# Nanobody substitutions against an archaeal MazG domain

The target is the archaeal NTP pyrophosphohydrolase MazG putative catalytic core domain-containing protein.

Target sequence: MPTFEEAKRKVAELVVAKGFGNTAREIPNKLLFAFVELGEAGDSWKKGKPRGETIEELIDVIFYVLDASRLIDPTANLDEVFEKKLAKNLTRPPRYGEAFREKLGSWSPRRRSRRLPRAPSSRPAGIRG

Starting nanobody, numbered sequentially along the chain: EVQLQASGGGLVQAGGSLRLSCAASGRTSSSGAMAWFRQAPGKEREFVTAIVWSVGYASYTDSVKGRFTISRDNAKNTVYLEMNSLKPEDTAVYYCATMTKKPFFGYLPPEDFDYWGQGTQVTVSS

All structures and binding effects here are computed rather than measured.

## S31F

S31F weakens the modelled interaction. In the binder's CDR1, S31 lies against target G39 and E40 and hydrogen-bonds to E40. Phenylalanine lacks that hydroxyl and may be too bulky, though the mutant has no reliable pose to confirm this.

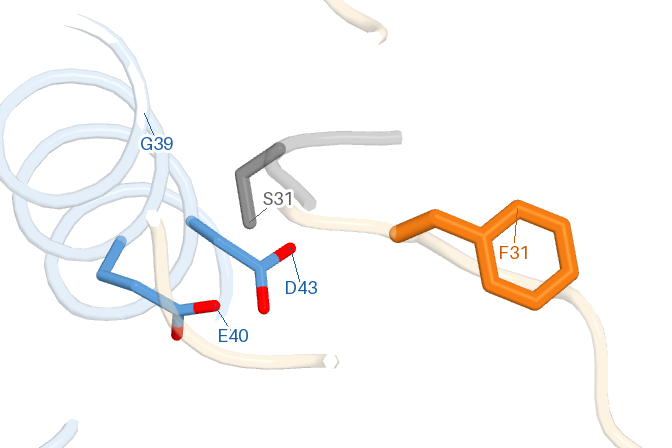
S31F laid onto the earlier pose near target G39, E40 and D43, with the old side chain gray, the new one orange and target residues blue. Throughout, dashed lines are the polar contacts of just the one model drawn; the description keeps to bonds found in a majority of the models.

## S31D+Y57R+F104I

With S31D+Y57R+F104I, the modelled interaction gets much weaker. Aspartate brings negative charge toward target E40, arginine replaces a CDR2 ring resting on target P28, L31, L32 and F35, and isoleucine replaces a CDR3 ring touching target F20. No dependable pose emerges, and the loss cannot be assigned to one substitution.

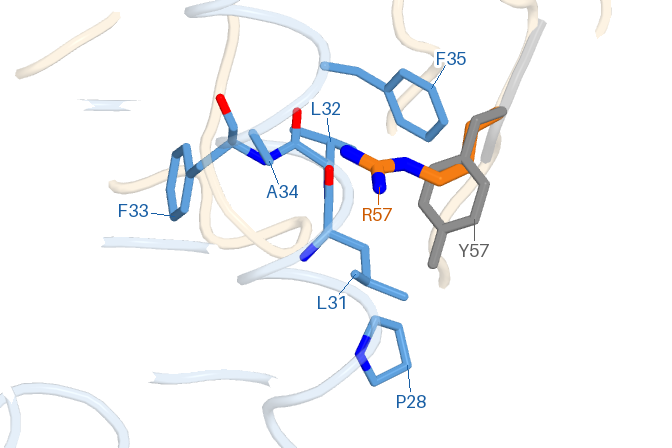
Y57R laid onto the earlier pose, with target P28, L31, L32 and F35.

## M99V+T100N+F104M

M99V+T100N+F104M, all in CDR3, leaves the modelled interaction essentially unchanged. V99 meets target F33 as methionine did, while N100 gives up a marginal contact with target E40. Position 104 trades packing on target F20 for a backbone hydrogen bond to target Y64. Small effects may cancel, and the starting design remains the running best.

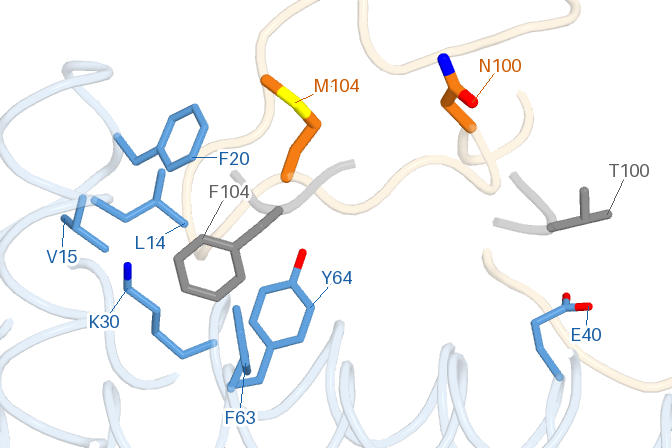
F104M and T100N, with target residues including F20, E40 and Y64.

## S59T+G106A+Y107D

The modelled interaction gets stronger with S59T+G106A+Y107D. In CDR2, T59 keeps serine's hydrogen bond to target N29 and adds packing on target P28 and L32, plausibly through its extra methyl group. In CDR3, glycine and tyrosine only grazed the target. Now the backbone of A106 hydrogen-bonds to target Y64, while D107 meets target F20 and bonds to the G21 backbone.

There are costs: D107 sits near the like-charged target E26, and binder F104 leaves F20. The credit belongs to the set, which becomes the running best.

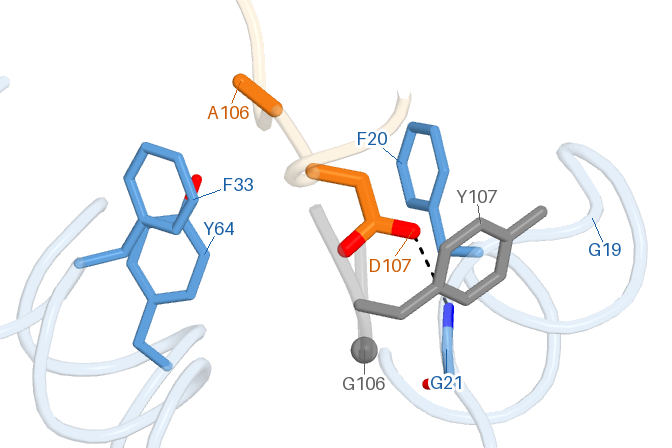
Y107D and G106A, with the old binder laid onto the new pose near target F20, G21 and Y64.

## G32R

G32R makes the modelled interaction weaker. The CDR1 glycine only brushes target V36, whereas arginine packs there and forms a salt bridge with target E40. The pose shifts, and binder K102 gains salt bridges to target E37 and D60, but binder S31 loses target G39 and binder D107 loses target F20 and G21. The new charge pairs apparently do not repay the displacement.

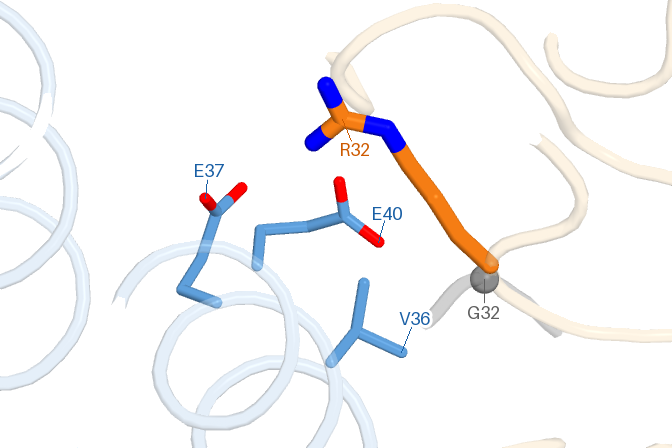
G32R beside target V36, E37 and E40.

## A33L

A33L strengthens the modelled interaction and joins the running best. Alanine at this CDR1 position hardly reaches target L32 and V36, while leucine packs against both and against target F33. Binder L108 also gains contact with L32, although binder D107 loses target F20. Leucine probably fills spare room over this hydrophobic helix face.

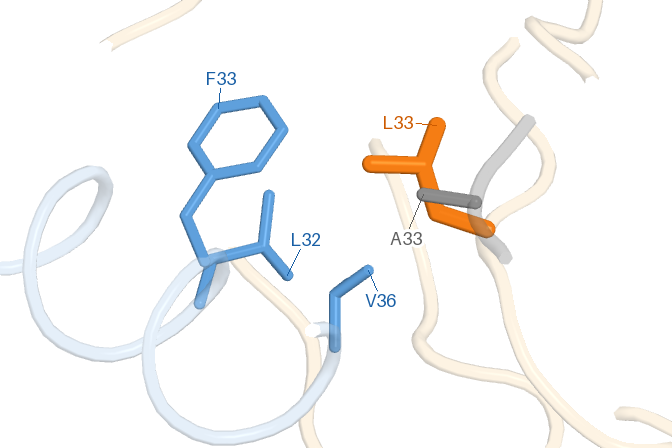
A33L against target L32, F33 and V36.

## A106V

The modelled interaction weakens with A106V. Both residues touch target F33, but valine loses the backbone hydrogen bond to target Y64. Its branched side chain may keep CDR3 from adopting the shape that bond needs.

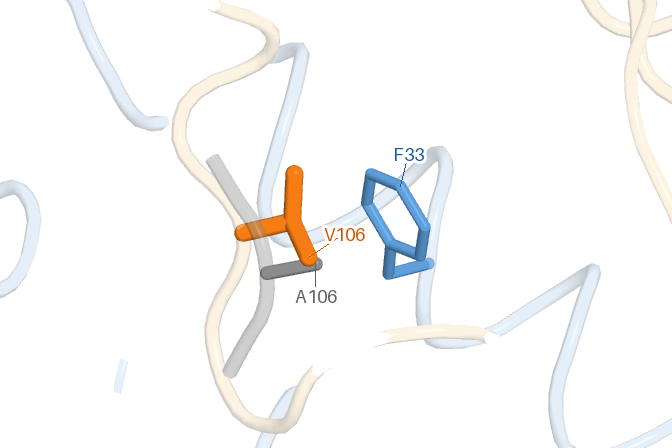
A106V next to target F33.

## S31D+S54H+D107E

S31D+S54H+D107E gives a weaker modelled interaction. D31 replaces serine's packing on target G39 and E40 with a negative charge close to target E40 and D43. In CDR2, H54 loses serine's faint contacts with target F35 and G39. E107 keeps the bond to target G21 and reaches target F20. Repulsion at binder position 31 is a plausible cause, but it is not isolated.

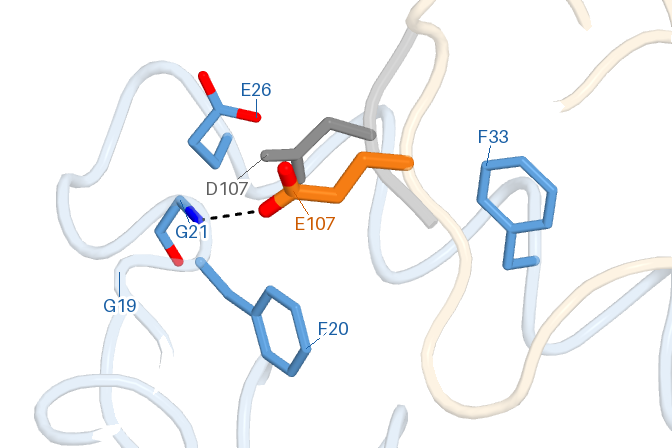
D107E near target F20, G21 and E26.

## M99V

On its own, M99V weakens the modelled interaction. Valine no longer holds contact with target F33, and the backbone bonding to target Y64 moves from binder F105 and A106 to F104. Methionine's reach seems useful here. Valine kept its F33 contact in the earlier triple mutant, so its effect may depend on the surrounding residues.

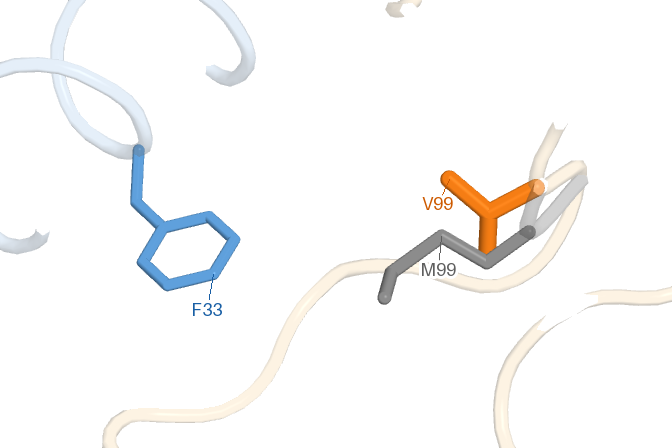
M99V beside target F33.

## Y57G

Y57G leaves the modelled interaction far weaker, with no trustworthy pose. The binder's tyrosine covers target L31, L32 and F35, and glycine has no side chain to do so. This suggests that the ring anchors CDR2, although added backbone flexibility could also contribute.

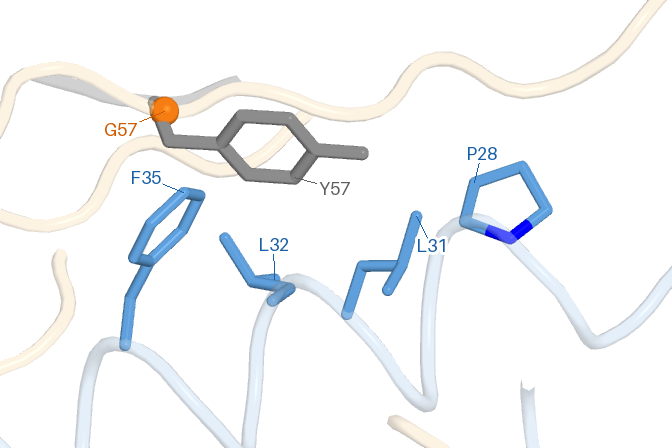
Y57G with target P28, L31, L32 and F35.

## L33V

Under L33V, the modelled interaction becomes much weaker. Valine loses target F33 and only skims target L32 and V36, and binder L108 also comes off L32. Alanine likewise fell short, so the position appears to need leucine's length as well as its hydrophobicity.

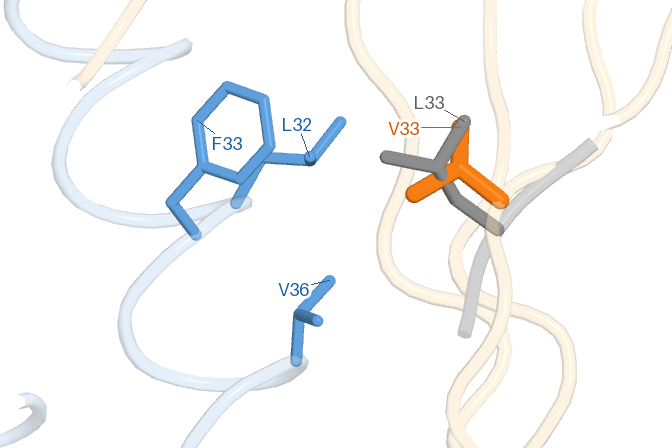
L33V facing target L32, F33 and V36.

## T59S+P103N+A106G

T59S+P103N+A106G weakens the modelled interaction. S59 retains target P28 and hydrogen-bonds to target N29 but loses target L32. CDR3 position 103 stays marginal, moving from target Y64 to F20. G106 gives up target F33 and Y64 for a backbone bond to N29. Binder F104 picks up a bond to Y64, while binder F105 loses target V11 and D67. Reduced packing and a looser loop could both matter.

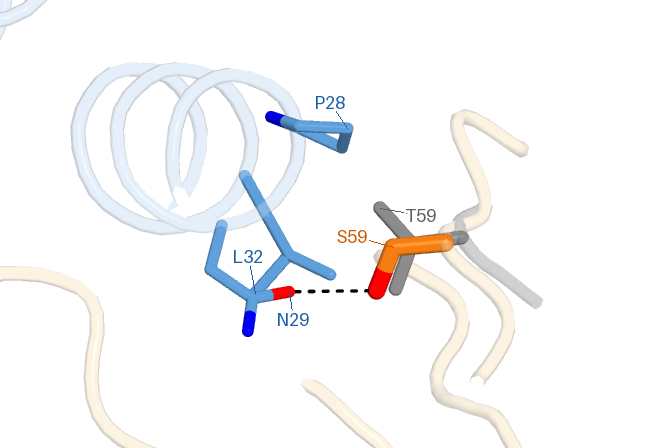
T59S near target P28, N29 and L32.

## F105M

F105M makes little difference to the modelled interaction and is not kept. In CDR3, phenylalanine contacts target V11, L14, V15, F20, F63, Y64 and D67, with a backbone bond to Y64. Methionine keeps only packing on F20 and Y64. The contacts do not explain why so large a loss is tolerated, but the ring is evidently dispensable.

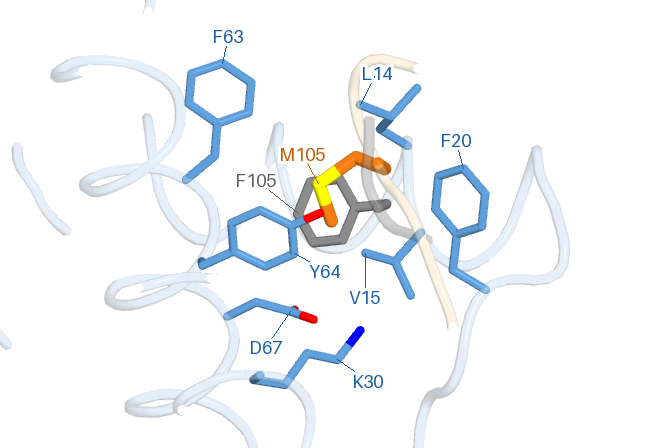
F105M among target L14, V15, F20, F63, Y64 and D67.

## F105P

With F105P, the modelled interaction gets much stronger, making this mutant the running best. Proline touches only target V15 and F20 and loses the backbone bond to target Y64, but its neighbors rearrange. Binder F104 gains target V11 and lies in the hydrophobic site that F105 occupied, and binder K101 forms salt bridges with target E37 and D60. Binder D107 loses its bond to target G21, and binder L108 leaves target L32.

Since methionine brought no such gain, proline's restricted backbone probably sets CDR3 in a more favorable shape.

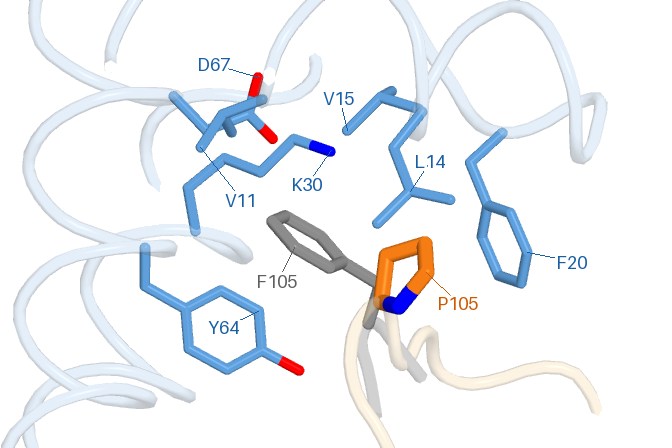
F105P with target residues including V11, V15, F20 and Y64.

## M99W

M99W sharply weakens the modelled interaction. Tryptophan keeps target F33 and adds V36, and binder L33, F104 and P105 gain some packing. However, binder L33 loses target F33, and binder K101 loses its salt bridges to target E37 and D60. The large ring likely crowds its neighbors out of better positions.

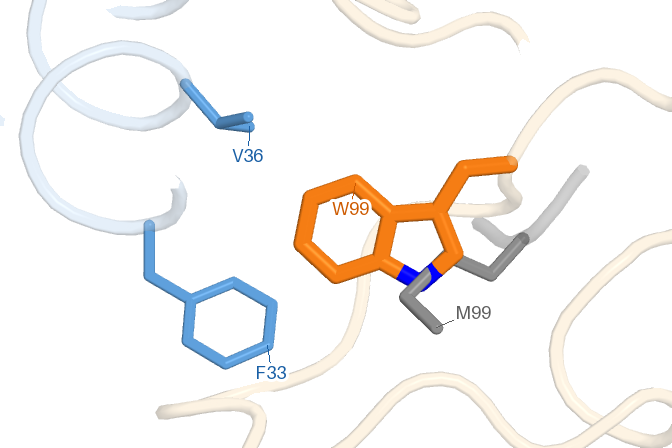
W99 replacing methionine beside target F33 and V36.

## V52A

The modelled interaction holds about steady with V52A, which is not carried forward. Valine in CDR2 packs on target L32, F35 and V36, which alanine scarcely reaches. Binder L108 gains L32 and binder P105 gains target L14, perhaps compensating.

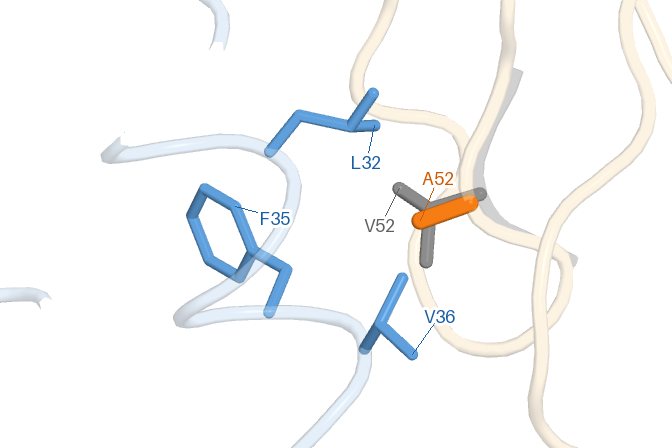
V52A over target L32, F35 and V36.

## Y57V

Y57V makes the modelled interaction much weaker. Valine keeps target F35 but loses target L31, L32 and the hydrogen bond to the P28 backbone. Binder T59 also loses P28, though binder L108 gains L32. Together with the glycine mutant, this suggests that the site needs tyrosine's broad ring and perhaps its hydroxyl.

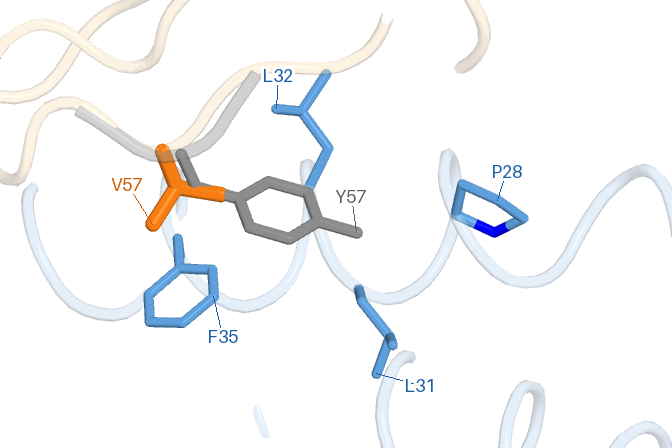
Y57V beside target P28, L31, L32 and F35.

## The resulting design

The best design overall carries A33L+S59T+F105P+G106A+Y107D. Its modelled interaction is far stronger than that of the starting nanobody, and its interface is predicted with confidence.

Final sequence: EVQLQASGGGLVQAGGSLRLSCAASGRTSSSGLMAWFRQAPGKEREFVTAIVWSVGYATYTDSVKGRFTISRDNAKNTVYLEMNSLKPEDTAVYYCATMTKKPFPADLPPEDFDYWGQGTQVTVSS

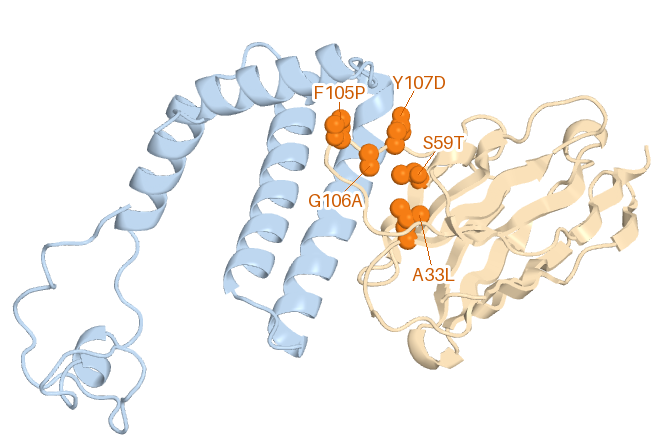
The whole final complex, with the target pale blue, the binder pale orange and side chains that differ from the start as orange spheres.

## What the predictions favor

The predictions favor well-fitted hydrophobic coverage of the target helix bearing L31, L32, F33, F35 and V36. On the binder, this means tyrosine at 57, leucine at 33 and a long, flexible methionine at 99. Shortening any of these alone weakens the modelled interaction, as does tryptophan at 99. Position 52 tolerates alanine.

In CDR3, shape appears to count for more than side-chain size. Proline at 105 is favored, with binder F104 against target V11, L14, V15, F63 and Y64, and binder K101 paired with target E37, E57 and D60. Alanine at 106 allows a backbone bond to target Y64 that valine loses. Binder T59 and D107 are supported only as part of a combination.

Near target G39 and E40, the predictions favor keeping binder S31 and G32 small and uncharged. They argue against bulk there, probably against aspartate at 31, and against added contacts that displace existing ones.